Engineer: How does this 66-residue minibinder sit on its target, a Clostridium HTH TetR-type domain-containing protein?

Target: MGNKNDARYKRTHKLIMDTFKNMIIEMDFTKITIKDLTNIAGINRKTFYLHYYSLDEILYELQNEIINGLIDILNQETSDENSIDIQKFMTAFSKLLSDDQPLHQRLLCCENYRFVAEQVQNIVTEKCSEKFFAGKHIDTSHKNMVTAYLSHSILTLWRNWLLSGCEMTKDEMIYFSTQLVEHGLDSIN

Starting binder: SREEDLRAYLELYAEFRRKIRERRAAALARVGSPDYDPEDDSELGRFNDPEMRRYWFALGALAALL

A model of the two together, with the target as the first chain:
Amino acid sequence: MGNKNDARYKRTHKLIMDTFKNMIIEMDFTKITIKDLTNIAGINRKTFYLHYYSLDEILYELQNEIINGLIDILNQETSDENSIDIQKFMTAFSKLLSDDQPLHQRLLCCENYRFVAEQVQNIVTEKCSEKFFAGKHIDTSHKNMVTAYLSHSILTLWRNWLLSGCEMTKDEMIYFSTQLVEHGLDSIN
Amino acid sequence: SREEDLRAYLELYAEFRRKIRERRAAALARVGSPDYDPEDDSELGRFNDPEMRRYWFALGALAALL
Repeated sequence: MGNKNDARYKRTHKLIMDTFKNMIIEMDFTKITIKDLTNIAGINRKTFYLHYYSLDEILYELQNEIINGLIDILNQETSDENSIDIQKFMTAFSKLLSDDQPLHQRLLCCENYRFVAEQVQNIVTEKCSEKFFAGKHIDTSHKNMVTAYLSHSILTLWRNWLLSGCEMTKDEMIYFSTQLVEHGLDSIN
Repeated sequence: SREEDLRAYLELYAEFRRKIRERRAAALARVGSPDYDPEDDSELGRFNDPEMRRYWFALGALAALL
């Protein structure tokens, strides 16, 4: 395979994804059409179908990008510790939802994309659960219950903060959510 | 076990990729056919592939266990 052909394919693939990302930010997924995407991107339908069979496939690839980005952020913030620093975790999570990430805010907080948020919740719970319990004496049945509570509560707190118009500052929200989780975890022994 | 979960994930991912390739080939053949209709509903963002959506969820669930 020639480098020229490979480079053109990758450039077109990125163009399609970037065009889709901009459309998701501006409008509901169910109103996006391949016709409009290809017109905006300046490509024909055959070129689109060399990369994707449907708009649903693009959304799946985008979901994976966001999940992998979250895992990278969590690893960066927590990788050197036997336990998780809750404030560092909340700070990292707040970066995912920062003002310059309108795509993340839309995919994690809008009802139409609930399945994305559910997968993010599951992955955060599974990747971080052992670190949340490090240094605590907790039996297996309580661990499962606390894991379920955390998987729903953290994203719910941040989602409601965004939907309420960010009445707390981001730093206040980091402090509030950190205190809520830490005191809850400290009550378990 | 984690080894069993990893194997299940890799098997499901391989099947998912196979189905993706089939769907792309079908889409390319449709675009090239004389009866192609560019106004067809299959070109909307409607979550109109429930089989592939089930693969998305199942892959995510397995990845969460790994």

Analyst: Binder helix 1 lies along target Y49, Y53 and Y60. Helix 2 meets the backbone of target I32 and I34, the next loop sets binder F47 among hydrophobic residues, and helix 3 reaches target I123 and E126. All structures and binding effects here are computed estimates, untested by experiment.

Engineer: In helix 1, binder I20 touches target Y53 and E57, while M52 in binder helix 3 grazes that tyrosine. Does binding survive I20V/M52F intact?

Analyst: Yes, and it is predicted to improve. V20 keeps target Y53, while F52 spreads across target Y53, D56, E57 and Y60, plausibly filling that surface better. The pose shifts, bringing binder W56 against target L59 and Q63 and costing binder E43 its polar contacts. This becomes the working design.

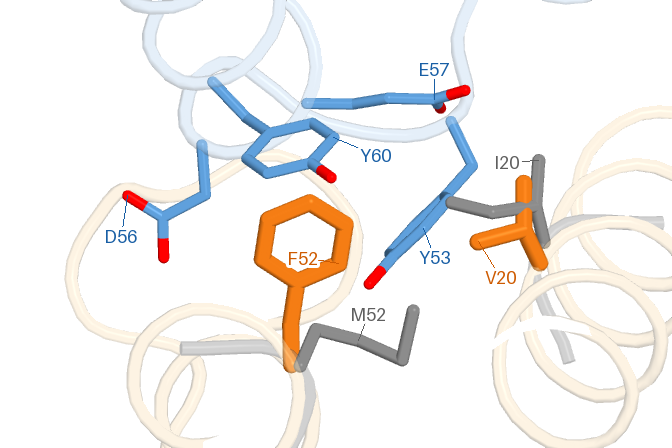
I20V/M52F beside target Y53, D56, E57 and Y60, with old side chains gray, new ones orange and target residues blue. Only one of the repeated predictions is pictured each time, with dashes for its possible hydrogen bonds; the text goes by what most predictions agree on, which may be fewer bonds.

Engineer: Binder L44 only brushes target Y53 and S54, as binder L59 does target Y60. Does L44M/L59M impair binding?

Analyst: Yes, predicted binding is impaired. Binder M44 stays marginal and M59 settles against target Y60, so the contacts don't explain the loss. Both leucines stay.

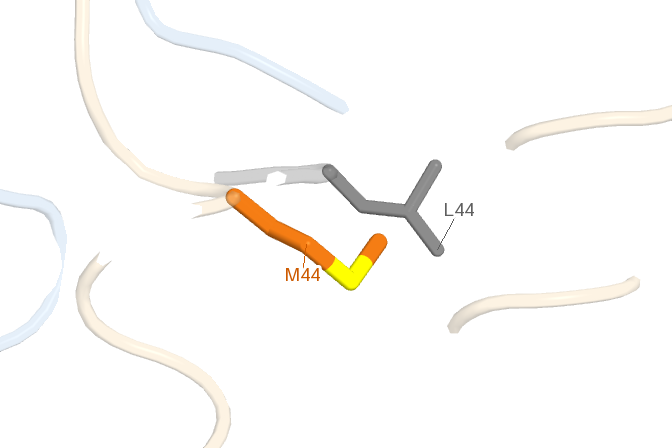
L44M, with no target residue near enough to draw.

Engineer: Binder E39 forms a salt bridge with target K35. Binder R53 forms one with target D56 and touches target F115. Is E39L/R53K a gain, a loss or neutral?

Analyst: A large predicted loss, and the mutant cannot be placed reliably. Leucine removes a charge and lysine shortens another's reach, so either salt bridge could be involved.

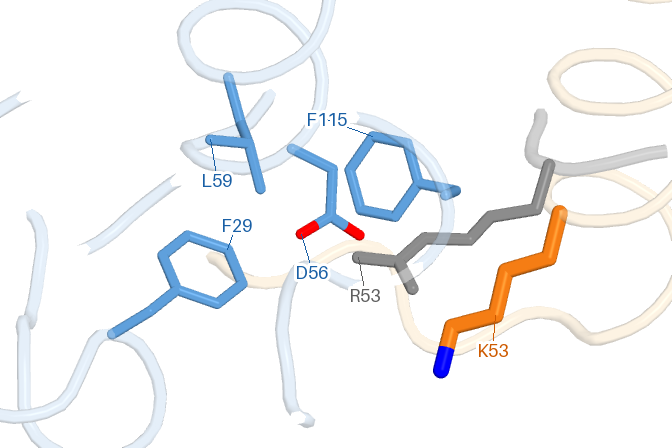
R53K with target F29, D56, L59 and F115.

Engineer: Binder F47 nestles among target F20, F29, I32, L55, D56 and L59, and binder F57 rests on target F115 and Q119. What does F47Y/F57E do to binding?

Analyst: It severely impairs modelled binding. Y47 moves toward target T30 and F115 and hydrogen-bonds to the backbone of target N112, while E57 makes no lasting contact. The hydroxyl may suit the greasy pocket poorly, though the glutamate could also contribute.

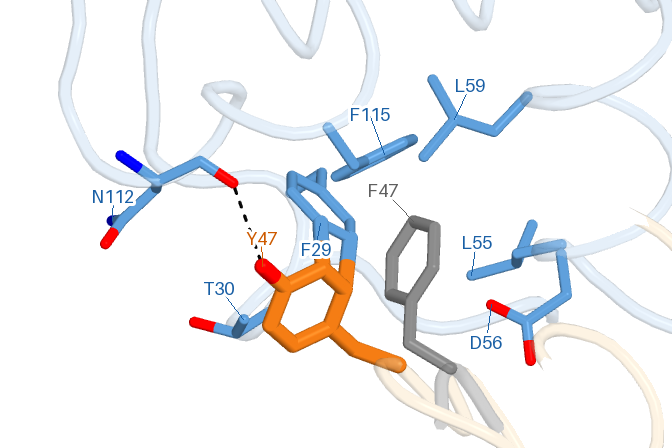
F47Y among target F29, T30, L55, L59, N112 and F115.

Engineer: Neither binder K19 in helix 1 nor S42 in helix 2 has a steady partner. How does K19Y/S42D alter the interaction?

Analyst: The predicted interaction is enhanced, and both mutations join the working design. Y19 grazes target Y53. D42 hydrogen-bonds to the backbone of target I34 and K35 and pairs with target R45. Aspartate suits backbone amides beside positive charges, but its share of the gain isn't isolated.

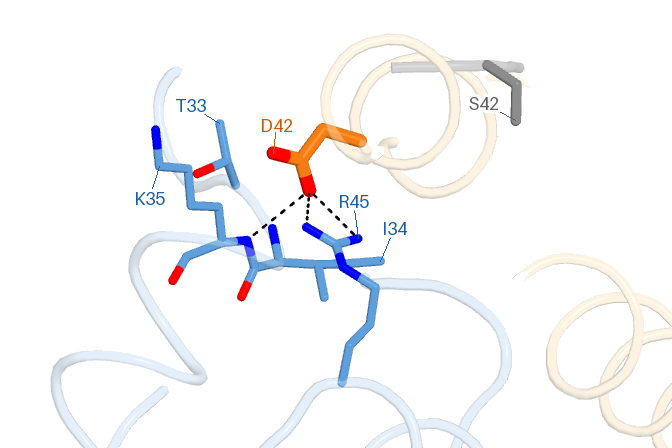
S42D near target I34, K35 and R45, with the old binder overlaid on the new pose.

Engineer: Binder D42 now holds that patch, and binder F57 still meets target F115 and Q119. Could D42P/F57L give a tighter hold?

Analyst: No, a far looser hold is predicted, with no dependable pose. Proline removes the carboxylate and may distort helix 2, while leucine may reach target F115 less well.

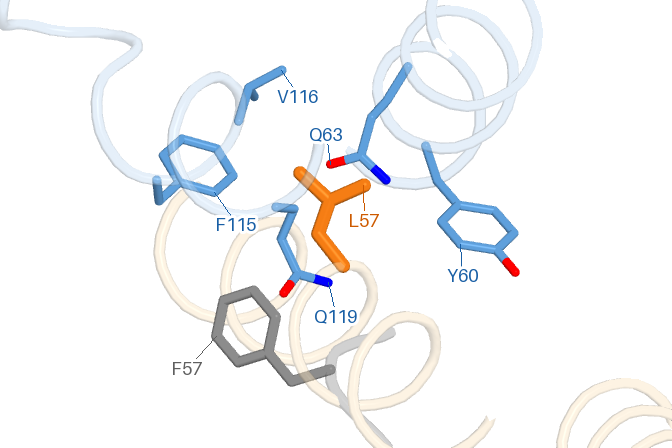
F57L overlaid on the earlier pose, near target F115, V116 and Q119.

Engineer: A turn beyond binder F57 and those same contacts, binder G60 skims target Q119 and I123. Does binding survive F57P/G60K intact?

Analyst: No, it weakens sharply in the prediction. K60 reaches target N64 and I123, but P57 disengages and binder R53 loses target F115. Proline probably disrupts helix 3, and lysine may crowd the interface.

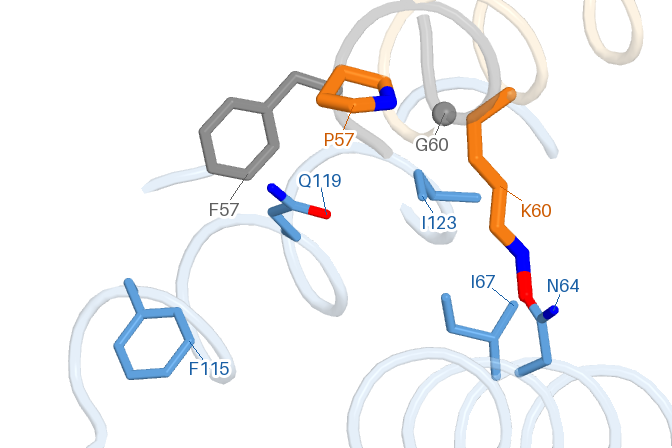
F57P/G60K with target N64, F115, Q119 and I123.

Engineer: Binder F52 covers target Y53, D56, E57 and Y60, and binder W56 covers target L59, Y60, Q63 and F115. Does F52L/W56A impair binding?

Analyst: Yes, computed binding is impaired. L52 loses both target tyrosines, and A56 is left with target Y60 and a backbone hydrogen bond to target Q119. Smaller side chains likely underfill this broad surface.

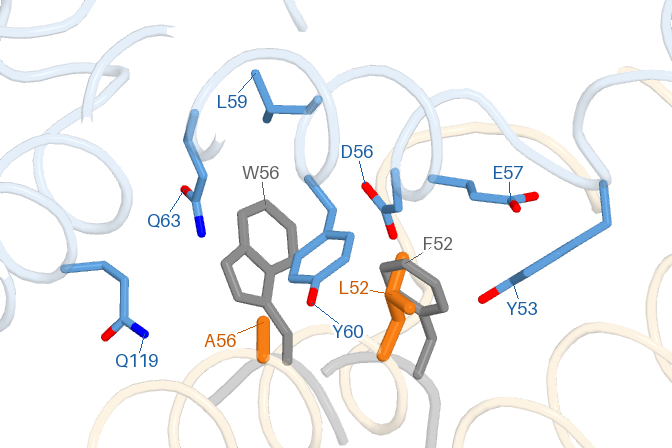
F52L/W56A facing target Y53, D56, L59, Y60 and Q63.

Engineer: Binder R23 leans on target Y53, and binder F57 on target F115 and Q119. Would you label R23Q/F57R gain, loss or neutral?

Analyst: A predicted gain, so both enter the working design. Q23 keeps target Y53, R57 keeps target F115, and binder D49 and R53 add contacts with target D56. Arginine's long stem may stand in for the ring better than glutamate, leucine or proline, though each came with a second mutation.

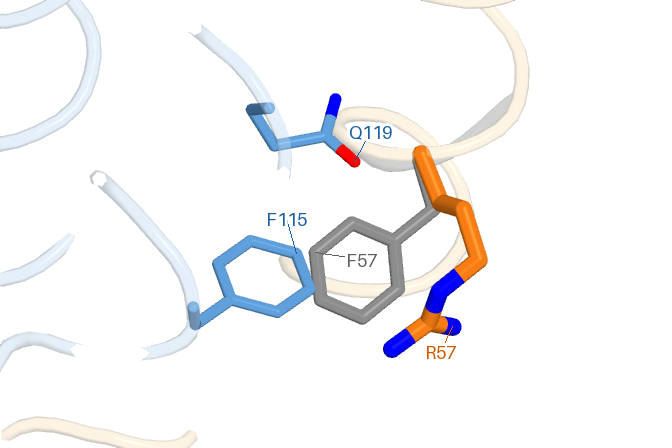
F57R beside target F115 and Q119.

Engineer: Binder D41 pairs with target R45 and hydrogen-bonds to target Y49, while the binder's terminal L66 grazes target K127. Explain what D41N/L66W does.

Analyst: It impairs predicted binding. N41 trades its partners for target T33, and W66 remains peripheral. The lost charge is a possible cause, but this pair can't establish that.

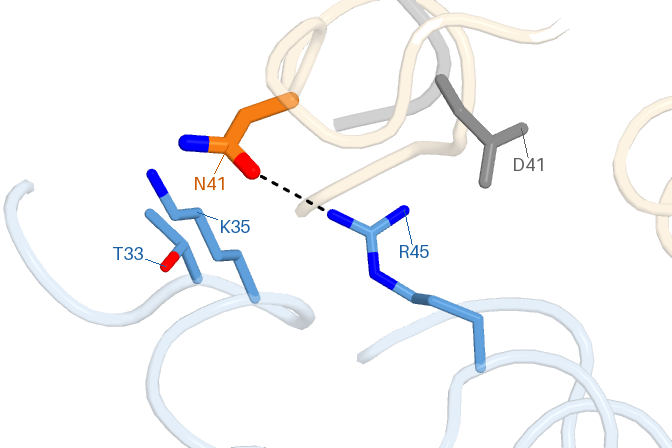
D41N near target T33, K35 and R45, with the old binder overlaid on the new pose.

Engineer: Binder D41 and D42 both pair with target R45, and touch target Y49 and K35 respectively. How does D41S/D42T alter the interaction?

Analyst: The predicted interaction is essentially unaltered, and the working design keeps its aspartates. Neither new residue holds a steady contact, so these salt bridges appear dispensable. Lost charge alone therefore seems unlikely to explain the setbacks with N41 or P42.

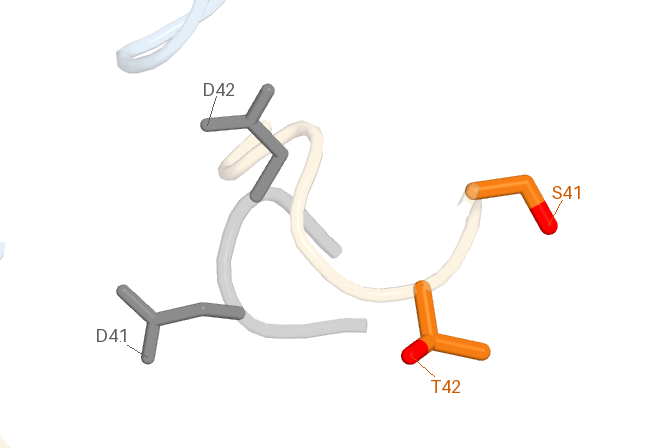
D41S/D42T, with the old binder overlaid on the new pose and no target residue near enough to draw.

Engineer: Binder Y19 now rests on target Y53, which binder F52 also covers along with target D56, E57 and Y60. Could Y19M/F52I tighten the hold?

Analyst: No, the modelled hold is far looser. M19 disengages and I52 keeps only target Y53. Removing two rings around that tyrosine probably costs close aromatic packing.

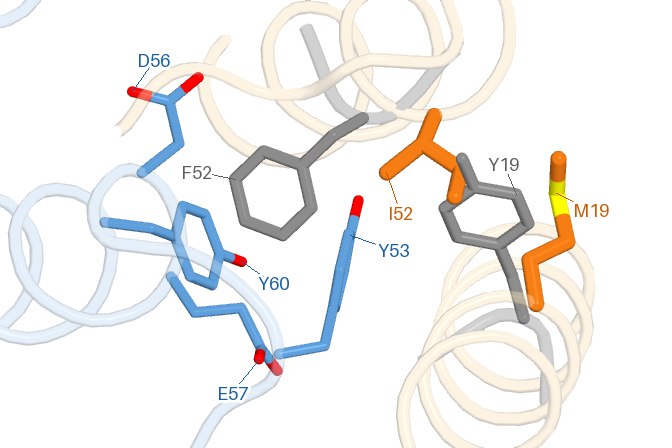
Y19M/F52I with target Y53, D56, E57 and Y60.

Engineer: Binder R24 lies along target H51, Y52 and Y53, bonds to the histidine's backbone and pairs with target E57. Binder D41 holds target R45 and Y49. Does binding survive R24V/D41T?

Analyst: No, it is predicted to weaken greatly. Neither replacement stays in contact, and the binder sits differently. Since position 41 tolerates serine in another mutant, suspicion falls on losing R24, whose reach and charge valine can't supply.

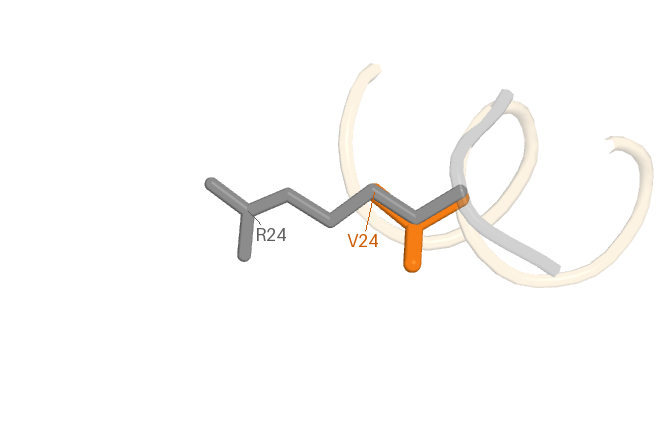
R24V, with the old binder overlaid on the new pose and no target residue within drawing range.

Engineer: Binder F52 spans target Y53 to Y60, and binder R53 pairs with target D56 and touches target F115. Does F52I/R53Y impair binding?

Analyst: Yes, severely, according to the prediction. I52 misses target Y60. The binder's new Y53 keeps both partners but has a hydrogen bond in place of the salt bridge. Binder R57 and A64 also lose contacts, suggesting helix 3 seats less well.

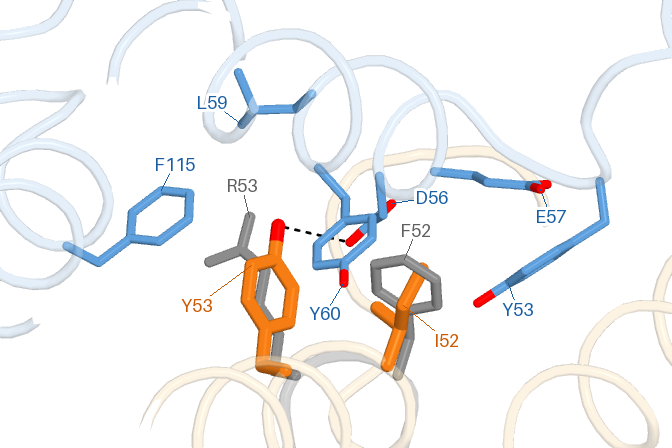
F52I/R53Y against target Y53, D56, E57, Y60 and F115.

Engineer: In helix 1, binder A27 touches target Y49, and binder V31 meets target R45, K46 and Y49. Is A27G/V31L gain, loss or neutral?

Analyst: Neutral in the prediction, so the working design stands. G27 only skims target Y49, L31 keeps the same partners, and binder R30 gains a hydrogen bond to that tyrosine. Small gains and losses may cancel.

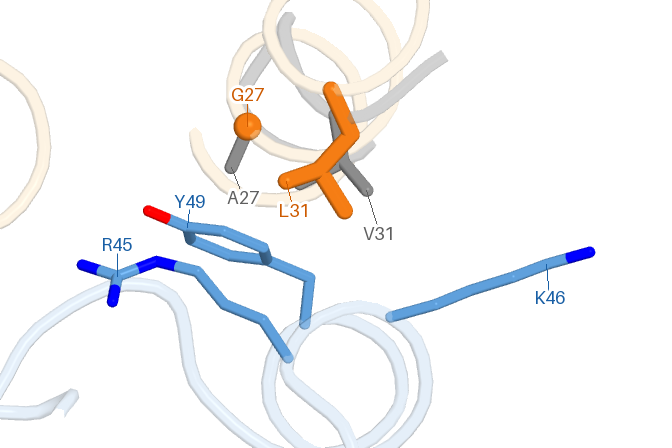
A27G/V31L beside target R45, K46 and Y49.

Engineer: Binder loop residue Y36 hydrogen-bonds to target R45, and binder A64 sits against target I123 and E126. What does Y36E/A64R do to binding?

Analyst: It impairs predicted binding, although E36 forms a salt bridge with target R45 and R64 with target E126. Binder D41 loses target Y49, and binder A63 loses target K127. The new charge pairs may not repay those losses and the cost of shedding water.

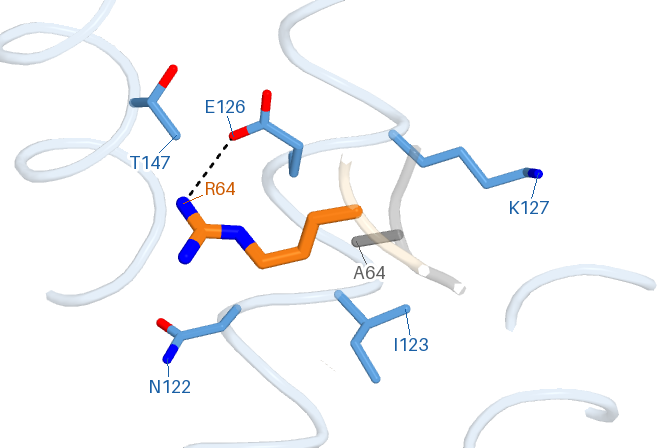
A64R with target N122, I123, E126 and K127.

Engineer: Which design comes out best, and what does this target want?

Analyst: The best carries K19Y/I20V/R23Q/S42D/M52F/F57R. It has a confidently modelled interface and is predicted to bind far better than the start.

Final binder: SREEDLRAYLELYAEFRRYVREQRAAALARVGSPDYDPEDDDELGRFNDPEFRRYWRALGALAALL

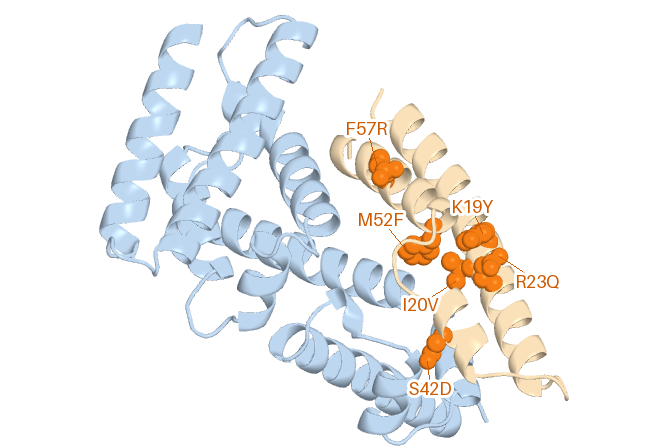
The final complex, with the target pale blue, the binder pale orange and side chains changed from the start as orange spheres.

Analyst: The predictions favor an aromatic core, with binder F47 in the pocket around target F29 and L55, and binder F52 and W56 spanning target Y53, Y60 and F115. Binder Y19, V20 and Q23 gather around target Y53. Arginines at binder positions 24 and 53 suit target E57 and D56, while position 57 accepts arginine or phenylalanine against target F115. The aspartates at binder positions 41 and 42 match target R45 but appear replaceable.

Because the mutations come in pairs, individual roles remain inferences. Still, the predictions argue against shrinking the core rings, adding a hydroxyl at binder position 47, replacing binder R24 or R53, putting proline in the contacting helices, or counting on extra salt bridges at the rim.